# Designing a minibinder for a pentapeptide repeat-containing protein

This site on a pentapeptide repeat-containing protein from Enterobacterales poses a mixed chemical problem. Its loops and short stretch of strand present hydrophobic side chains, charged groups and backbone available for hydrogen bonding, all close together.

Target sequence: MTLALVGEKIDRNRLTGEKVENSTFFNCDFSGADLIGTEFIGCQFYARESQKGCNFSLAMLKDDIFKSCDLSMADFRNVSALGIEIRHGRAQGADFS

Starting 88-residue minibinder: MIEIFDLLKAVSKYKKEEIYIDEDKVIFLKNGVAAELIIKEDGVTIILTDEKGKKVKAIVPNAELTLEELKKELRKKLIENGVINENE

Modelled complex:
Amino acid sequence: MTLALVGEKIDRNRLTGEKVENSTFFNCDFSGADLIGTEFIGCQFYARESQKGCNFSLAMLKDDIFKSCDLSMADFRNVSALGIEIRHGRAQGADFS
Amino acid sequence: MIEIFDLLKAVSKYKKEEIYIDEDKVIFLKNGVAAELIIKEDGVTIILTDEKGKKVKAIVPNAELTLEELKKELRKKLIENGVINENE
Repeated sequence: MTLALVGEKIDRNRLTGEKVENSTFFNCDFSGADLIGTEFIGCQFYARESQKGCNFSLAMLKDDIFKSCDLSMADFRNVSALGIEIRHGRAQGADFS
Repeated sequence: MIEIFDLLKAVSKYKKEEIYIDEDKVIFLKNGVAAELIIKEDGVTIILTDEKGKKVKAIVPNAELTLEELKKELRKKLIENGVINENE
């Protein structure tokens, strides 16, 4: 699927296991989302104009794939990410602490 | 065992630098040096490559490696190669 969202809260199960391609999520809230097995391909999670990234805190990212994604400034604190794959990604300013 | 998210945690102090991720590897660029952290079967390999392509390699064994030990070894190599100073 292809989406273009700005400043939205992503419902917990909206994207579970989906293949999400060429999408933009500017300043979106994925906190606590079930993204197990979700594939993000060519997606932008960073809004250069606002210099804000997406909130993935507490997200379930097990077996998740981020391929050719901009994850800059994103909040990845307290995620469940066993088996995650990130390929050709950017993460400047992202928080993994 | 160290996974990709542990590498990202280990370089969190340097997050304002350009950071790139590719499967089992995290790369950041600081002061003309590319620092690569690579997950291997025998541990984490740290490779520093300067602007002339000269490489310095270190292996941090994975068997008893903690996140704090990985951070310590990374900092040690960055200091030894002039990328950061002891006060950073």

Every structure and binding outcome here comes from computation, not measurement. Each candidate modifies the working design, the best so far. Residues belong to the binder unless labelled as the target's.

## Candidate 1

Problem: L8, in the first helix, rests against target F96. Is the L8V version a better binder?

Solution: No, it is predicted to be far poorer, with no reliable binding pose. Valine may be too short to replace leucine. The starting design stays.

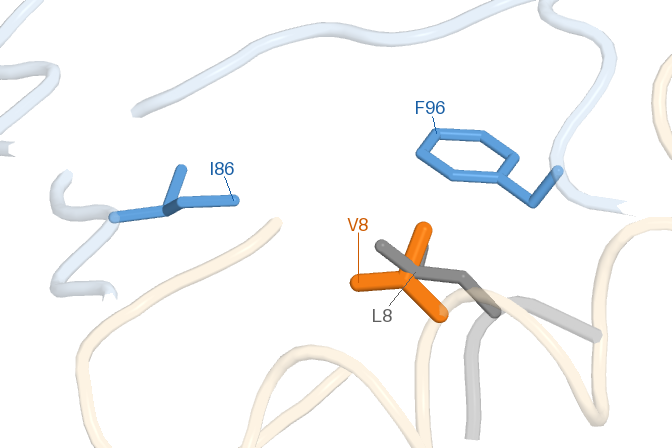
L8V near target I86 and F96, with the old side chain gray, the new one orange and target residues blue. Here and below, any dashes link polar atoms that lie close in one sampled model; the text counts only contacts that most of the models share.

## Candidate 2

Problem: E18, in the first strand, grazes target Q92; K54, in the fifth, has no steady contact. What happens to affinity with E18D+K54N?

Solution: Predicted affinity rises, and this becomes the working design. D18 forms a salt bridge with target R90 and a hydrogen bond to target Q92, while E3 bonds to the backbone of target G83. N54 stays off the interface. The shorter acid plausibly places its charge better, though neither substitution is tested alone.

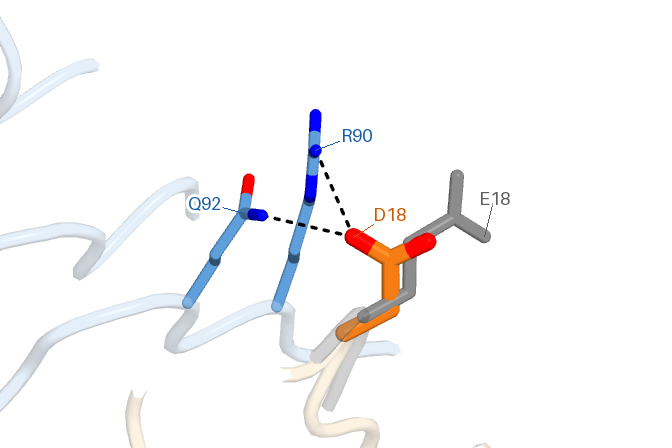
E18D beside target R90 and Q92.

## Candidate 3

Problem: Helix residue I4 brushes target I84, and strand residue Y20 lies against target R90. Is I4M+Y20W harmful or helpful?

Solution: Harmful, the prediction suggests, so both are dropped. M4 reaches target I86 and W20 still meets target R90. Despite other gains, F5 loses target F76, and E3 and E23 lose hydrogen bonds to the target backbone. The new side chains may disturb how the binder sits.

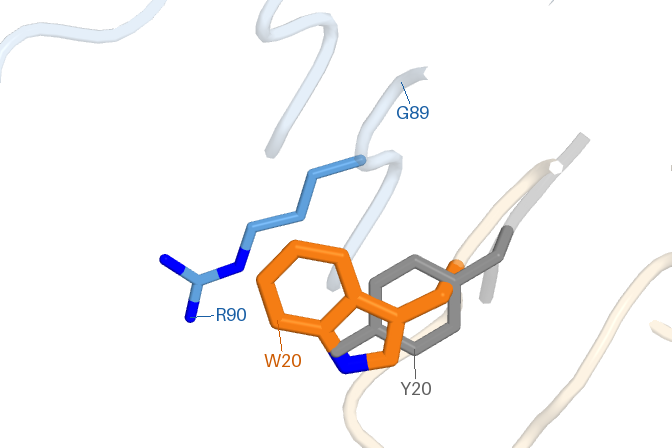
Y20W beside target G89 and R90.

## Candidate 4

Problem: Helix residues L8 and K9 both touch target F96. Would L8D+K9R improve the binder?

Solution: Probably not; it models as far worse, with no dependable pose. Placing a carboxylate against an aromatic ring is a likely cost, but K9R may contribute.

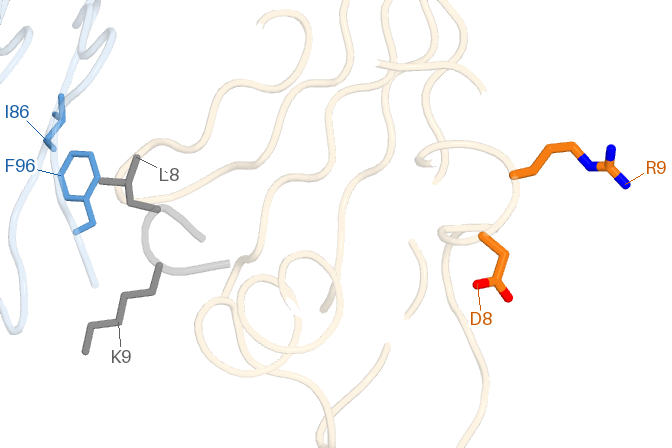
L8D+K9R near target I86 and F96.

## Candidate 5

Problem: L8 touches target F96; loop residue K15 shares a backbone hydrogen bond with target G93 and a salt bridge with target D95. Does L8R+K15R weaken binding?

Solution: Yes, predicted binding is far weaker, and no convincing complex forms. K15R preserves its charge, so the charge introduced at a hydrophobic contact by L8R is the likelier culprit.

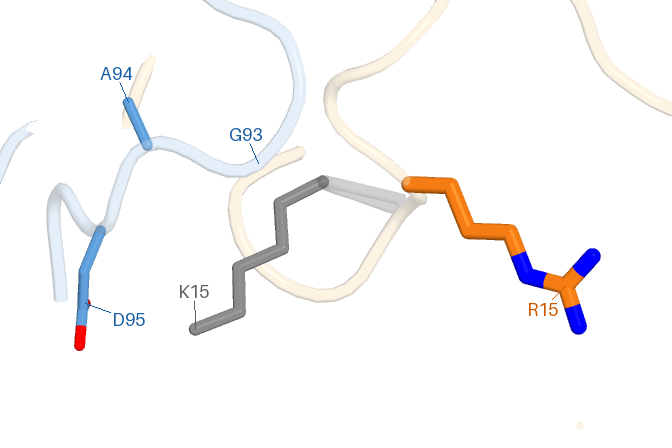
K15R near target G93, A94 and D95.

## Candidate 6

Problem: V11, in the first helix, has no steady target contact. Evaluate V11I: better, worse or equivalent?

Solution: Far worse, as modelled. I11 makes no steady contact either, but the binder shifts on the target. The added carbon might alter packing within the binder.

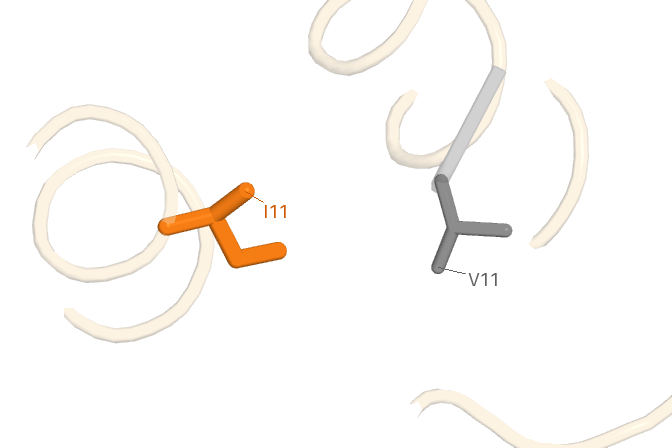
V11I, with the old binder laid onto the new pose and no target residue close enough to draw.

## Candidate 7

Problem: Strand residue I19 meets target A91 through both packing and a backbone hydrogen bond. Does I19L give a better binder?

Solution: No, a far poorer one is predicted. L19 touches target A91 and F96, and K15 bonds to the backbone of target A94, but position 19 loses its backbone bond. Beta-branched isoleucine may hold the strand in better pairing geometry.

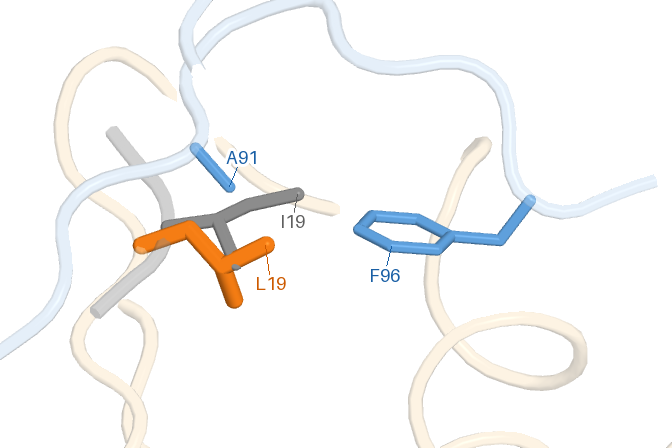
I19L beside target A91 and F96.

## Candidate 8

Problem: L8 sits against target F96. What happens to affinity with L8I?

Solution: Computed affinity falls sharply, and the pose becomes uncertain. Isoleucine matches leucine in size, so shape seems to matter: like valine, it branches next to the backbone, which suits a helix less well.

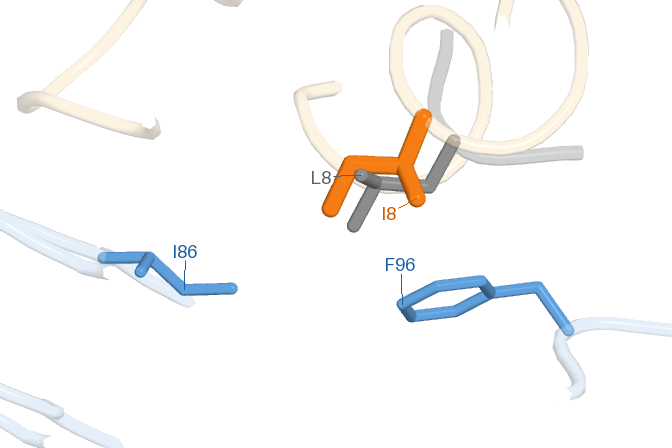
L8I near target I86 and F96.

## Candidate 9

Problem: Helix residue F5 nestles among target F76, V79, A81, I84 and F96; D18 engages target R90 and Q92. Is F5K+D18H harmful or helpful?

Solution: Very harmful, by prediction, leaving no trustworthy pose. Lysine brings charge into a hydrophobic patch, and histidine removes the salt bridge's acid. Either could be responsible.

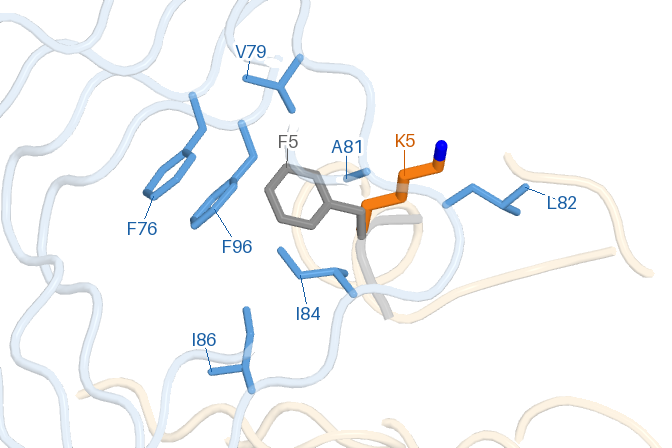
F5K near target F76, V79, A81, I84 and F96.

## Candidate 10

Problem: E69, in the second helix, has no steady target contact. Would E69K improve the binder?

Solution: Probably not; predicted binding looks about unchanged, and E69 stays. K69 also makes no steady contact, which may explain why charge reversal is tolerated.

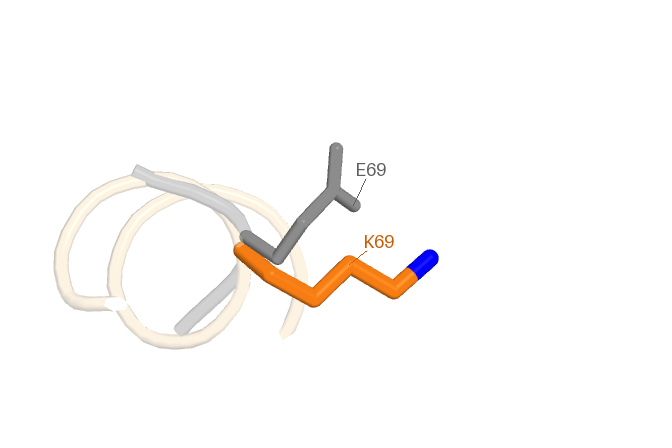
E69K, with no target residue close enough to draw.

## Candidate 11

Problem: F5 occupies the target's hydrophobic patch, and L8 touches target F96. Does F5Y+L8Y weaken binding?

Solution: Yes, modelled binding is much weaker, without a reliable pose. Two new hydroxyls and extra bulk may fit this nonpolar surface poorly.

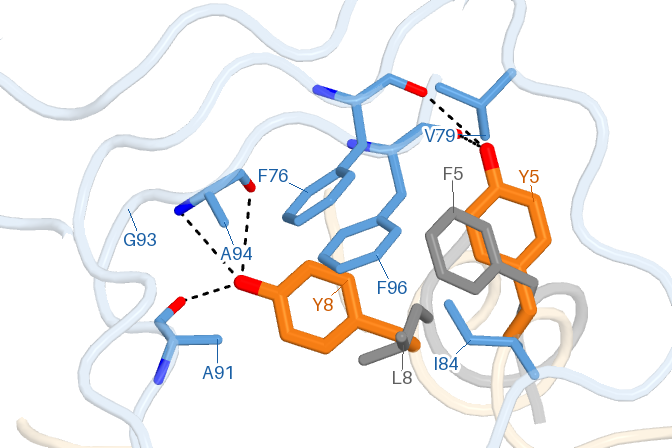
F5Y+L8Y near target F76, V79, I84, A91 and F96.

## Candidate 12

Problem: F5 contacts the hydrophobic patch, and Y20 leans on target R90. Evaluate F5V+Y20E: better, worse or equivalent?

Solution: Far worse in the prediction, which finds no secure placement. Valine probably leaves much of the patch uncovered, and glutamate, though opposite in charge to arginine, gives up tyrosine's flat packing surface.

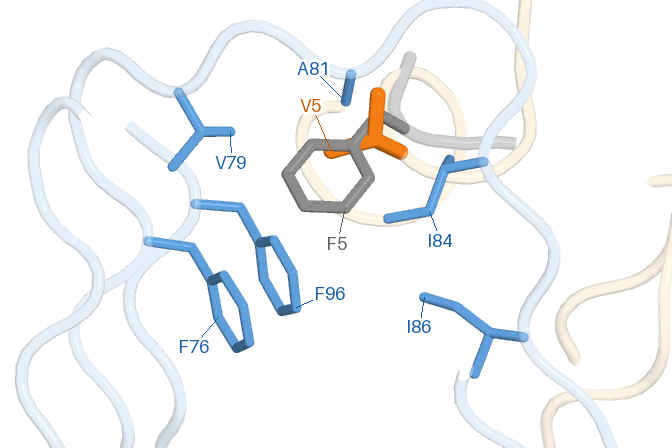
F5V near target F76, V79, A81, I84 and F96.

## Candidate 13

Problem: L8 touches target F96, while K15 engages target G93 and D95. Is L8F+K15T better than the working design?

Solution: No, it is expected to bind far more poorly, and its pose is unresolved. Phenylalanine may crowd leucine's space, and threonine cannot make the salt bridge. These effects cannot be separated here.

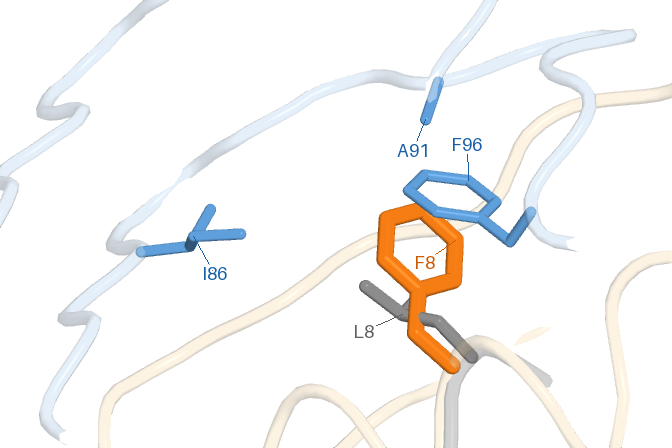
L8F near target I86, A91 and F96.

## Candidate 14

Problem: K9 lies against target F96. What happens to affinity with K9N?

Solution: Predicted affinity drops steeply, and no dependable pose emerges. Asparagine lacks lysine's long hydrocarbon stem and favors helices less; either difference might matter.

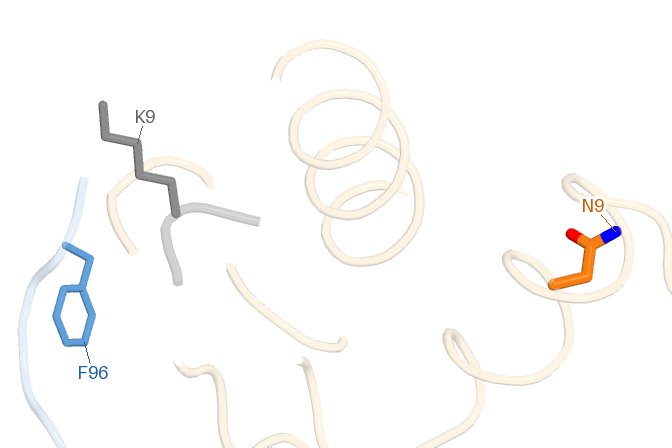
K9N near target F96.

## Candidate 15

Problem: In the first strand, E17 skims target Q92 and G93, while I21 touches target I86 and pairs with the backbone of target H88 and G89. Is E17T+I21F harmful or helpful?

Solution: Neither, as computed, so the pair is not kept. T17 remains peripheral. F21 retains its backbone bonds and spreads across target I86, R87, H88, R90 and A91. However, E23 loses its backbone bond to target I86 and its packing against target R87, perhaps cancelling the gains.

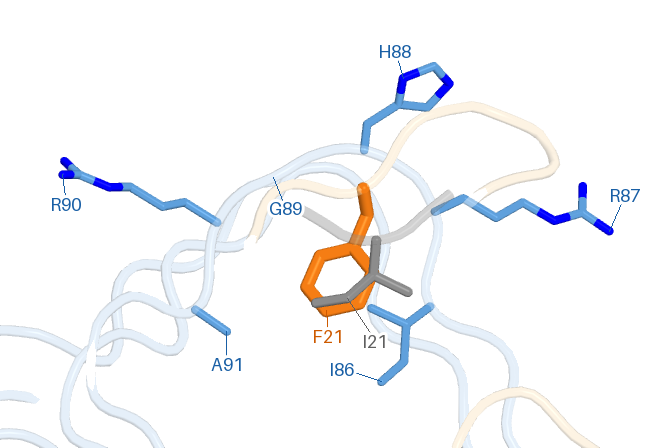
I21F beside target residues I86 through A91.

## Candidate 16

Problem: Loop residue K16 makes only glancing contact with target Q92. Would K16T improve the binder?

Solution: Probably, yes: predicted binding improves, and K16T joins the working design. T16 has no steady contact, but S12 gains a hydrogen bond to the backbone of target F96, and D18 settles against target R90 and Q92. The benefit seems indirect, perhaps through loop shape.

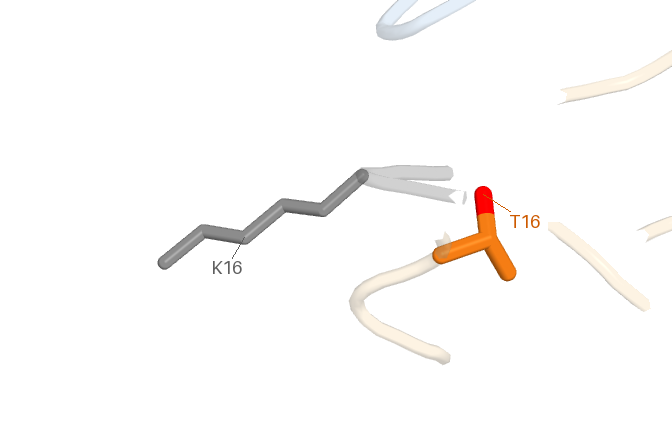
K16T, with no target residue close enough to draw.

## Candidate 17

Problem: E17 lightly touches target Q92. Does E17I weaken binding?

Solution: Yes, greatly, according to the prediction. I17 has no steady contact, while I4 now rests on target I84. These small changes do not explain the loss.

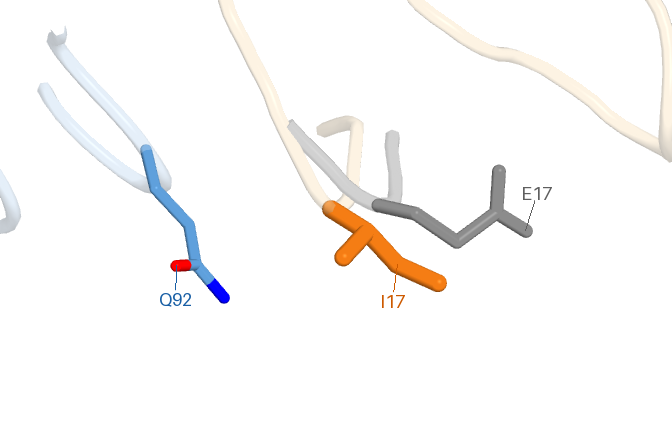
E17I near target Q92.

## Candidate 18

Problem: Helix residue S12 touches target F96 and hydrogen-bonds to its backbone; Y20 contacts target R90. Evaluate S12F+Y20D: better, worse or equivalent?

Solution: Far worse as modelled, with no credible pose. Phenylalanine replaces a small hydrogen-bonding group with bulk, and aspartate removes an aromatic surface. Both could hurt.

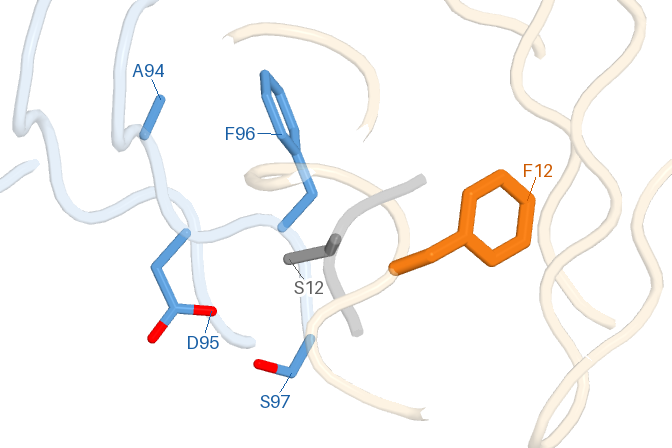
S12F near target A94, D95, F96 and S97.

## Candidate 19

Problem: F5 contacts target F76, V79, A81, I84 and F96. Does F5Y alone make a better binder?

Solution: No, it is predicted to be poorer. Y5 loses target F76 and V79, and E23 loses its backbone bond to target I86, despite added packing elsewhere. The hydroxyl probably suits the patch poorly. The larger loss with F5Y+L8Y suggests that L8Y adds its own cost, although that candidate lacks K16T.

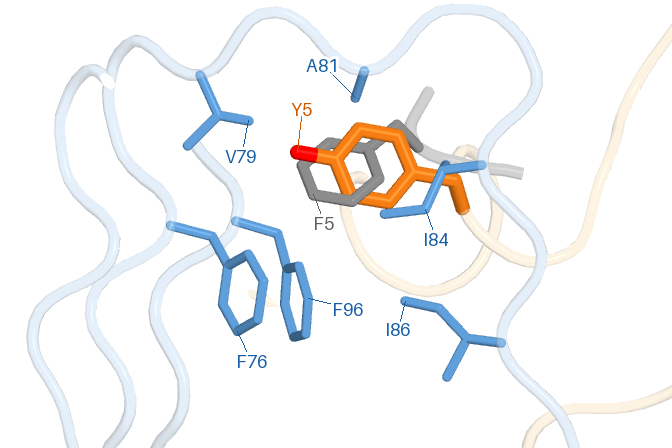
F5Y near target F76, V79, A81, I84 and F96.

## What this target wants

The best design is candidate 16, carrying K16T+E18D+K54N. It is predicted to bind far better than the start, with a confidently modelled interface.

Final sequence: MIEIFDLLKAVSKYKTEDIYIDEDKVIFLKNGVAAELIIKEDGVTIILTDEKGNKVKAIVPNAELTLEELKKELRKKLIENGVINENE

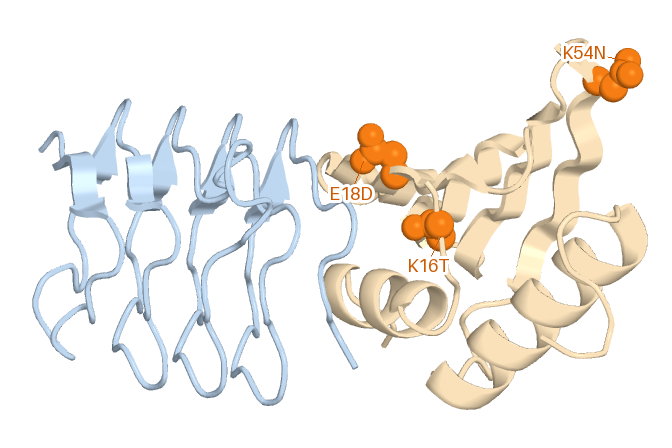
The final complex, with the target pale blue, the binder pale orange and the side chains changed by K16T+E18D+K54N as orange spheres.

The predictions favor a helix closely fitted to the hydrophobic surface around target F96. Position 5 prefers phenylalanine, even over tyrosine, and position 8 prefers leucine: every candidate replacing it fares far worse. S12 supplies a small hydrogen-bonding side chain, and lysine beats asparagine at position 9.

They also favor a strand and adjoining loop that bond to the target backbone through I19, I21, D22 and E23. Isoleucine suits position 19, while position 21 appears to tolerate a larger hydrophobic residue. The acids D18 and E23 pair with target R90 and R87 respectively, and Y20 lays its ring against target R90. Threonine is favored at loop position 16.

The predictions argue against charge or altered shape at positions 5 and 8, and against trading backbone hydrogen bonds for extra packing. They also caution against assuming that residues with little target contact, such as V11 and E17, are free to change.